Side-chain changes in a minibinder against a recombination, repair and ssDNA binding protein

The starting design was a 68-residue minibinder with three helices, set against a helical face of a recombination, repair and ssDNA binding protein (the target sequence may be just one domain of it). All structures and binding effects here came from computational prediction, so they are presumably sensible estimates, but none was measured.

Target: MAELKLEDLQAELEEDMRIDPMKLQSESADIPKIWSKWLRYHSNAKKKLIQLQAKKESIVKDRLLFYTGRHETEMTDVIYTGSGEIKIAISGDPKIVEVNKLIQYFELIAEFTGKSLDIIKNKGYSIKNMLEIRKLESGA

Starting design: SHFSDEEIAEIVAIGRPFLLALAPRSGLDFSDFSDEEYLELGLAIGDGDERGETPAEAARRFLRERDA

Predicted structure:
């Protein structure tokens, strides 16, 4: 489950992008496996975002109860009564700020892994082009 | 699904040629799959890679489970 550290994914993509020109046939045959691996990473990032967005809604409800003095266990001396004040208090709440940072991070992961699908596609086309050039040069 | 219909179409446009290339190598046929079926095949192959399955083994497992 070290699935979604950006630095690890960047290093893995750098390796997966490499083409060994002495092994073009095996490189070509491996593309479906590599591409499907990156699809799994992308799918996992999207699933995590759905989970985090649901968690954020739960935290917003909890903080609404807190800032309106209705929380079952957490007491406050300051109770907000205006909807504008409540929105500001919630948006600045440390729990909301933290979950928003996680959402932004996994949006970056989802973007990176989504673009990686295109990069692996381009690798596949590069291998195909190199094989075609090799055929032309050999007269096959 | 955690992907919209538009996202599925975009992903499958990229990956469908790779998934079709597996068919002759494994004696399988995916030519009539919908976009959703191609996405699920790709995800099954990705999950299979984590399990140590080859793409062909994962595709066969996917077809058996789909037909069950």
């Amino acid at each position: 489950m070290a699935e979604l550290k950006l630095e690890d994914l960047q290093a893995e993509l750098e390796e997966d992008m490499r083409i060994d020109p002495m092994k073009l046939q095996s490189e070509s045959a491996d593309i479906p496996k590599i591409w499907s691996k990156w699809l799994r990473y992308h799918s996992n990032a999207k699933k995590k975002l759905i989970q985090l967005q649901a968690k954020k809604e739960s935290i917003v409800k909890d903080r609404l109860l807190f800032y309106t003095g209705r929380h079952e266990t957490e007491m406050t001396d300051v109770i907000y009564t205006g909807s504008g004040e409540i929105k500001i208090a919630i948006s600045g709440d440390p729990k909301i700020v933290e979950v928003n940072k996680l959402i932004q991070y996994f949006e970056l992961i989802a973007e990176f892994t989504g673009k990686s699908l295109d990069i692996i596609k381009n690798k596949g086309y590069s291998i195909k082009n190199m094989l075609e050039i090799r055929k032309l040069e050999s007269g096959a | 699904s955690h992907f919209s219909d538009e996202e599925i179409a975009e992903i499958v446009a990229i990956g469908r040629p790779f998934l079709l290339a597996l068919a002759p190598r494994s004696g399988l046929d995916f030519s009539d799959f919908s976009d959703e079926e191609y996405l699920e095949l790709g995800l099954a192959i990705g999950d299979g890679d984590e399990r140590g399955e080859t793409p062909a083994e994962a595709a066969r497992r996917f077809l058996r489970e789909r037909d069950a």

The binder's N-terminal loop laid His2 and Phe3 against the target stretch from His42 to Ile50, and binder Glu7 formed a salt bridge with target Lys46. Further along helix 1, Ile11, Ile14, Phe18 and Leu22 covered a largely hydrophobic strip that included the target's Pro32, Trp35, Leu39 and Leu117. Helix 2 ran past target Lys33, Ser36, Leu39 and Arg40, with binder Gly46 and Glu50 holding that arginine. From helix 3, Pro55 touched target Lys33.

Each mutant was built on, and compared with, the best design up to that point, which I call the template.

Mutant 1. The predicted effect of E7L+L43M was that binding got much weaker. In helix 1, Leu7 only grazed target Lys46, where the glutamate had made a salt bridge. In helix 2, Met43 kept the old leucine's contact with target Leu39 and also reached Arg40 and Ser43. Binder Gly42 gained a backbone hydrogen bond to target Ser36, while binder His2 lost its hydrogen bond to the backbone of target Ser43 and its packing against Ser43 and Lys46. The missing charge pair was a reasonable suspect, but this mutant could not separate the two changes.

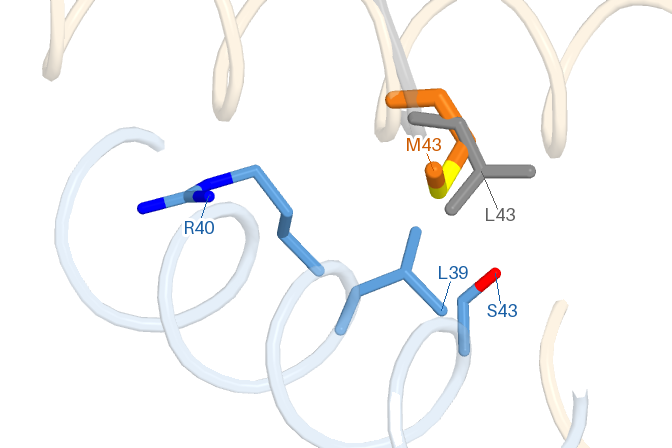
L43M beside target Leu39, Arg40 and Ser43, with the old side chain in gray, the new one in orange and the target's residues in blue. Throughout, dashed lines are the polar contacts of just the one model drawn; a bond that most other predictions lack is treated as absent in the text.

Mutant 2. Bottom line on L43F+D49N: poorer predicted binding. Both changes sat in helix 2. Like the methionine before it, Phe43 extended from target Leu39 to Arg40 and Ser43. Asn49 stayed against target Lys33 and added a hydrogen bond to its backbone, but gave up the negative charge that complemented a lysine. Elsewhere, binder Pro55 picked up target Pro32, and binder Glu50 stopped packing against target Arg40. Either the ring's bulk or the lost charge could have outweighed the new contacts.

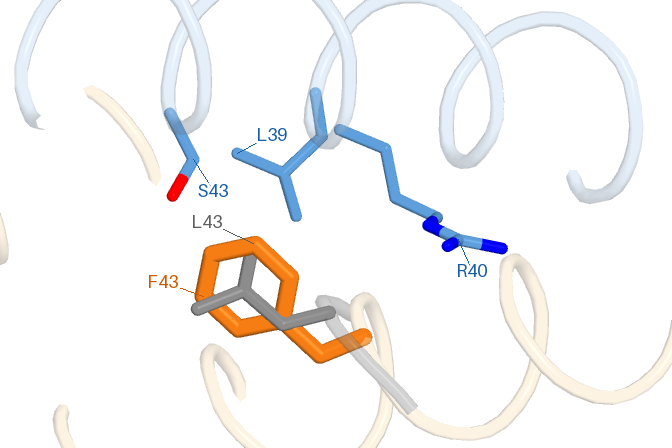
L43F with target Leu39, Arg40 and Ser43.

Mutant 3. H2N was expected to leave binding about as it was. In the binder's N-terminal loop, His2 had hydrogen-bonded to target Ser43, including its backbone, and rested against Ser43, Lys46, Lys47 and Ile50. The smaller asparagine kept only Lys47 and Ile50. I inferred that the histidine's hydrogen bonds were worth less than they looked, perhaps because bonds at an exposed chain end compete with water. The starting design remained the template.

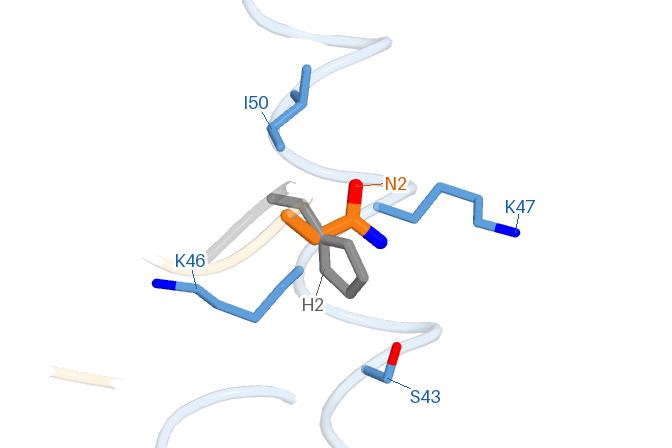
H2N with target Ser43, Lys46, Lys47 and Ile50.

Mutant 4. For D47E+D67N, the predicted effect was stronger binding. Position 47 in helix 2 only brushed target Arg40, whether it was aspartate or glutamate, and position 67 at the end of helix 3 had no stable contact with the target in either form. The contacts therefore did not explain the gain. Glutamate generally suits a helix better than aspartate, so an effect on the binder's own fold was possible, but neither change was tested alone. Both were carried forward in the new template.

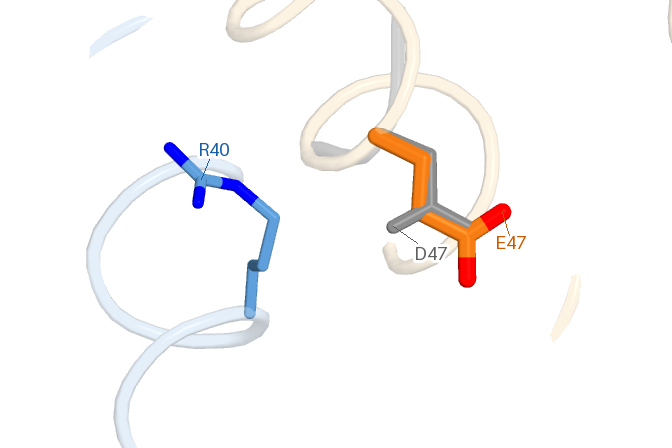
D47E with target Arg40.

Mutant 5. The bottom line on I11D was far poorer predicted binding. Ile11 in helix 1 had nestled among target Trp35, Leu39 and Leu117. With aspartate there, the binder could not be placed reliably on the target, so there were no new contacts to interpret. A carboxylate pays heavily for leaving water, and these hydrophobic neighbors would presumably have offered it little in return.

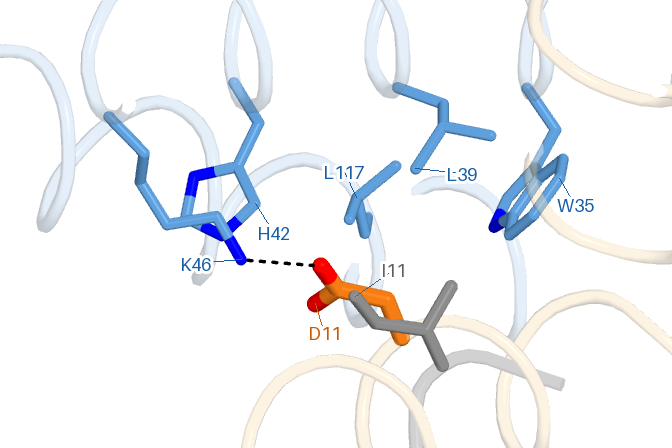
I11D with target Trp35, Leu39, His42, Lys46 and Leu117.

Mutant 6. R25K was expected to make no real difference to binding. In the current template, Arg25 of helix 1 lay against target Ala29 and donated a hydrogen bond to its backbone. Lysine kept the positive charge but made no lasting contact with the target. That suggested the arginine's hold on this edge of the site was dispensable. The template stayed the same.

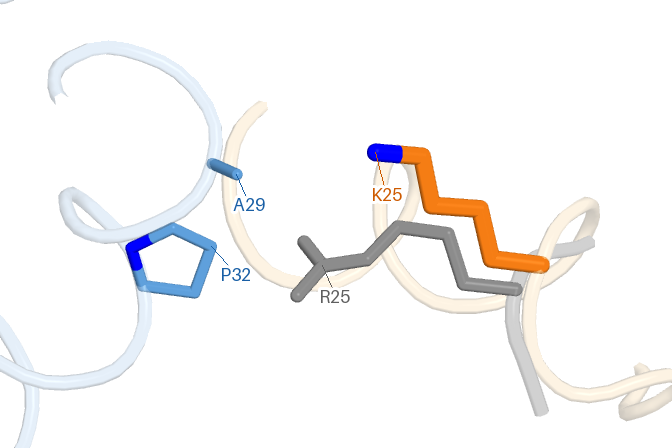
R25K with target Ala29 and Pro32.

Mutant 7. The predicted result of F3L was weaker binding. The Phe3 ring in the binder's N-terminal loop had covered target His42, Ser43 and Lys46, whereas leucine reached only Lys46. Neighboring His2 also lost its contact with Lys46 and its hydrogen bond to the Ser43 backbone, and binder Arg25 no longer packed against target Ala29. Being hydrophobic was apparently not enough at position 3. A broad, flat ring probably fitted this surface better and helped to seat the loop.

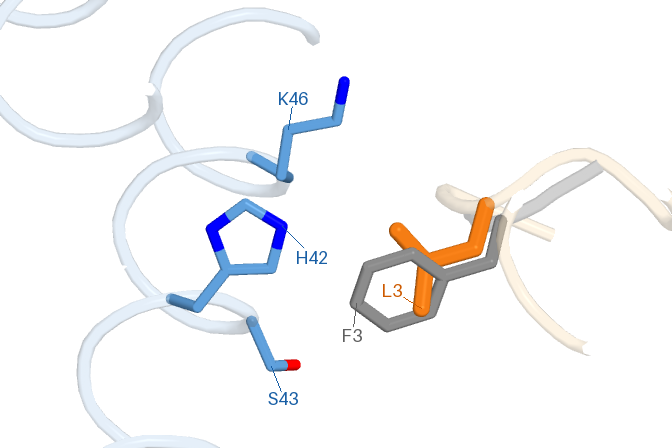
F3L with target His42, Ser43 and Lys46.

Mutant 8. Bottom line on F3T+E50N: much poorer binding in the prediction. Thr3 gave up target His42 and Ser43 and scarcely reached Lys46, and binder His2 lost its hydrogen bonds and packing with target Ser43. In helix 2, Asn50 still leaned against target Arg40 but could not replace the glutamate's salt bridge. The change also removed a like-charge approach to target Glu3, evidently without enough benefit to compensate. The result agreed with F3L in favoring the ring, although the share due to E50N remained unknown.

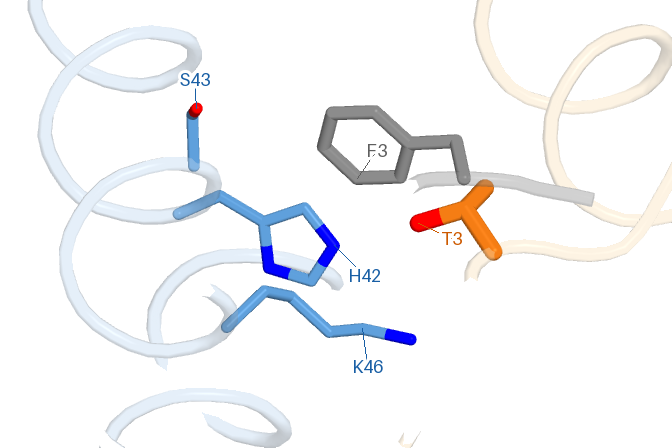
F3T with target His42, Ser43 and Lys46.

Mutant 9. I11V+F18K was expected to weaken binding severely. Both changes were in helix 1, where Ile11 had met target Trp35, Leu39 and Leu117, and Phe18 had met Ile31, Pro32, Trp35 and Lys121. The mutant gave no trustworthy binding arrangement. Valine trimmed one hydrophobic side chain, while lysine put a positive charge among mostly nonpolar groups and near the target's own Lys121. The lysine looked the harsher change chemically, but neither was isolated.

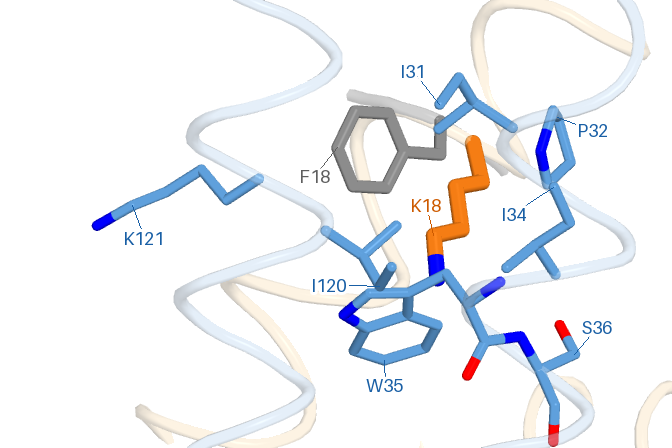
F18K, laid onto the template's pose, with target Ile31, Pro32, Ile34, Trp35, Ser36, Ile120 and Lys121.

Mutant 10. The modelled effect of E47H was that binding got neither stronger nor weaker. Histidine settled against target Arg40, which the helix 2 glutamate had only skimmed, while binder Arg25 lost its hydrogen bond and packing with target Ala29. Since a largely neutral ring did about as well as a carboxylate, position 47 did not seem to need a negative charge. The template kept Glu47.

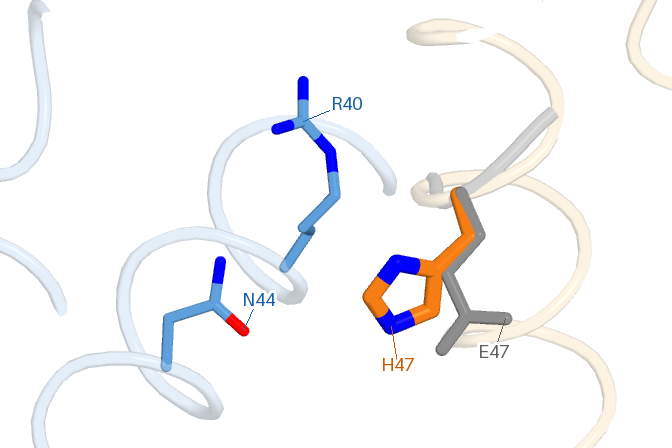
E47H with target Arg40 and Asn44.

Mutant 11. For I14A+R25N, the bottom line was predicted binding essentially unaffected. Ile14 in helix 1 had lain against target Trp35, Leu117 and Lys121, but alanine made only glancing contact with Trp35, Asp118 and Lys121. Binder Ile11 also lost touch with target Leu117. Asn25, like the earlier lysine, let go of target Ala29. Unless the two changes offset each other, neither the bulk at position 14 nor the arginine at 25 contributed much. Neither change was kept.

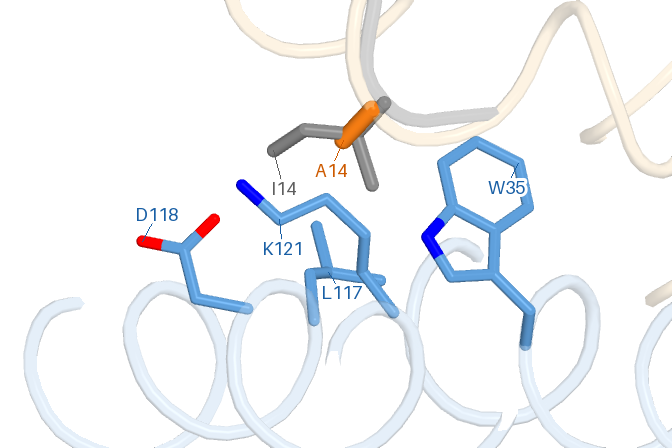
I14A with target Trp35, Leu117, Asp118 and Lys121.

Mutant 12. E7L on its own was expected to weaken binding greatly. The helix 1 salt bridge to target Lys46 disappeared, leaving a leucine that only brushed His42 and Lys46, and no other contacts were lost. This pointed to the charge pair as a major part of the interface, for which a nonpolar side chain of similar size was no substitute. E7L could thus have accounted for the drop in mutant 1, which left the effect of L43M unresolved.

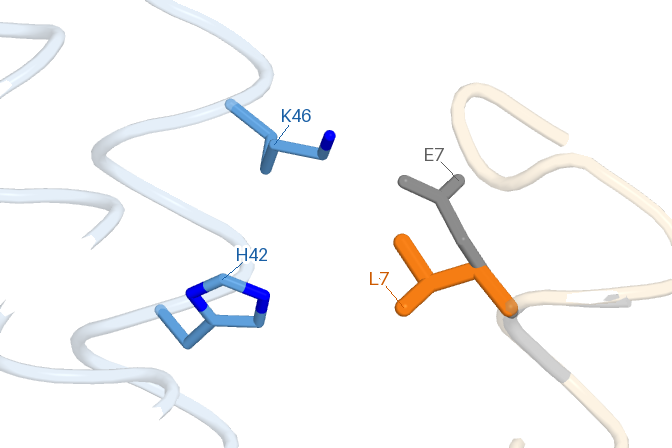
E7L with target His42 and Lys46.

Mutant 13. The computed effect of I14V was that binding became neither stronger nor weaker. Valine, one carbon smaller than isoleucine, retained target Trp35 and Lys121 but fell short of Leu117. Together with the alanine in mutant 11, this suggested that close hydrophobic filling mattered little at this spot on helix 1. The template was unchanged.

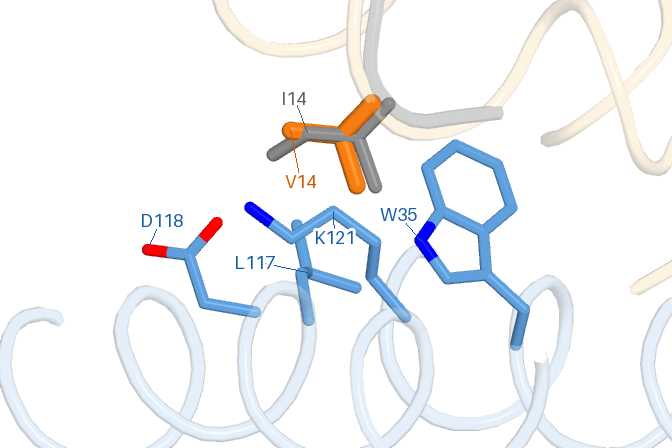
I14V with target Trp35, Leu117, Asp118 and Lys121.

Mutant 14. Bottom line on D49P: binding was predicted to be poorer. In the template, Asp49 of helix 2 both rested against target Lys33 and formed a salt bridge with it, while proline hardly reached it. Target Arg40 also lost its hydrogen bond with the backbone of binder Gly46 and its packing with Glu50, and binder Ile14 slipped off target Leu117. Proline has no backbone NH to continue a helix, so local distortion may have added to the cost of losing the charge. Mutant 2 had also removed this charge and declined, though alongside another change.

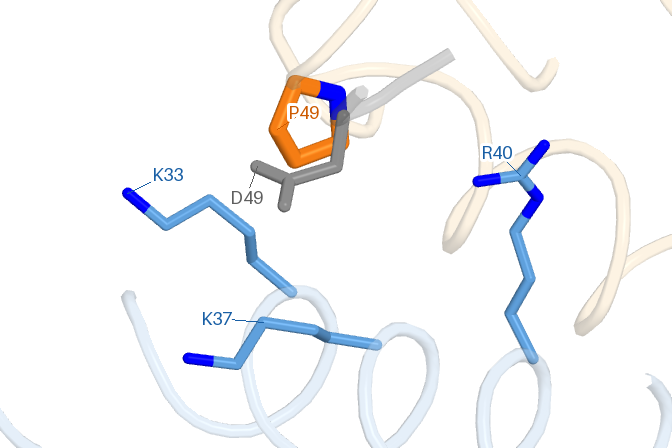
D49P with target Lys33, Lys37 and Arg40.

Mutant 15. I11S was expected to weaken binding sharply. Serine made only faint contact with target Trp35, Leu39 and Leu117, all of which the isoleucine had engaged. Because serine is uncharged, the earlier drop with aspartate probably reflected more than a misplaced charge. Both residues are small and polar, and this patch seemed to need a substantial hydrophobic side chain from helix 1.

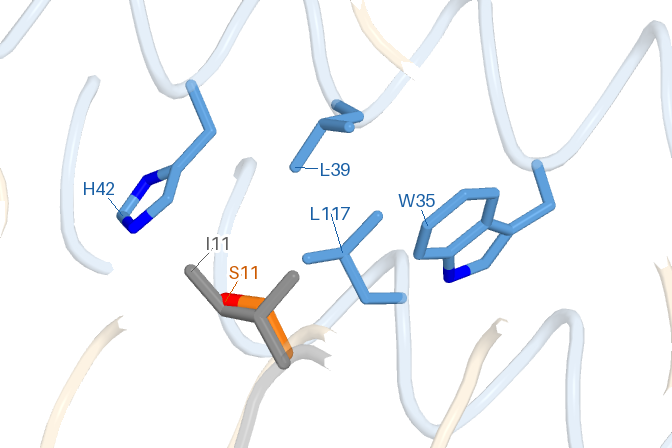
I11S with target Trp35, Leu39, His42 and Leu117.

Mutant 16. The predicted effect of I14K was that binding got stronger. Lysine kept the isoleucine's contacts with target Trp35 and Lys121, gave up Leu117, and reached Asp118 to form a salt bridge. Binder Phe18 gained target Gly124, while binder Ile11 lost target Leu39. Lysine's long carbon chain could lie along the tryptophan and still deliver a charge to the aspartate. Since smaller nonpolar residues had made little difference here, the new charge pair was the most plausible source of the gain. This mutant became the template.

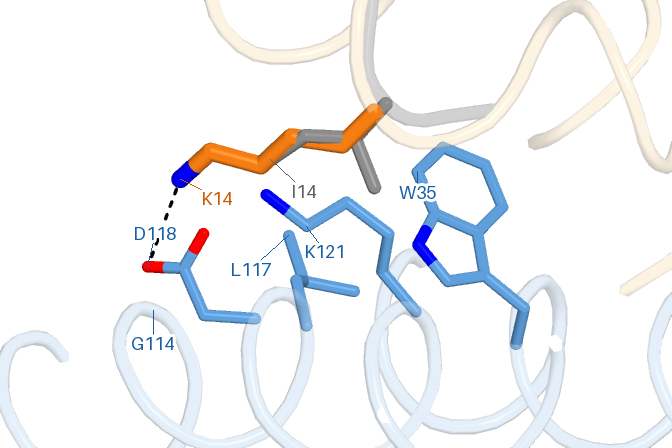
I14K with target Trp35, Gly114, Leu117, Asp118 and Lys121.

The best design overall was mutant 16, which carried I14K+D47E+D67N relative to the start. It was predicted to bind better than the starting design, and its interface was modelled with confidence.

Final design: SHFSDEEIAEIVAKGRPFLLALAPRSGLDFSDFSDEEYLELGLAIGEGDERGETPAEAARRFLRERNA

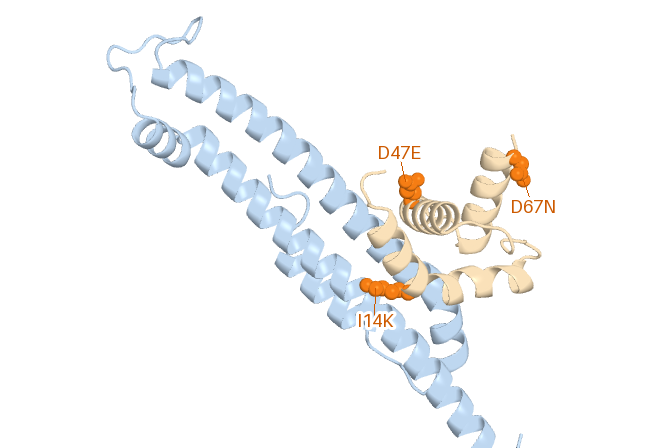
The whole final complex, with the target in pale blue, the binder in pale orange and the side chains that differ from the start as orange spheres.

So what did this target want from a binder? The predictions favored a hydrophobic center with matched charges around it. The clearest preferences were for a sizeable nonpolar residue such as isoleucine at binder position 11, by target Trp35 and Leu117, an aromatic ring at 3, over target His42, Ser43 and Lys46, and glutamate at 7, paired with target Lys46. Lysine at 14, reaching target Asp118, was preferred to isoleucine.

The predictions also leaned toward keeping binder Asp49 by target Lys33, Glu50 by target Arg40 and Phe18 by target Ile31 and Pro32, although that evidence came from paired changes or a proline. Glu47 and Asn67 were favored as a pair, for unclear reasons, and positions 2, 25 and 47 tolerated the substitutions tried. The things to avoid were small polar residues at 11, smaller nonaromatic ones at 3, loss of the charge at 7 and proline at 49. Extra contacts alone were a poor guide, since both mutants that enlarged their reach from position 43 were predicted to bind worse overall.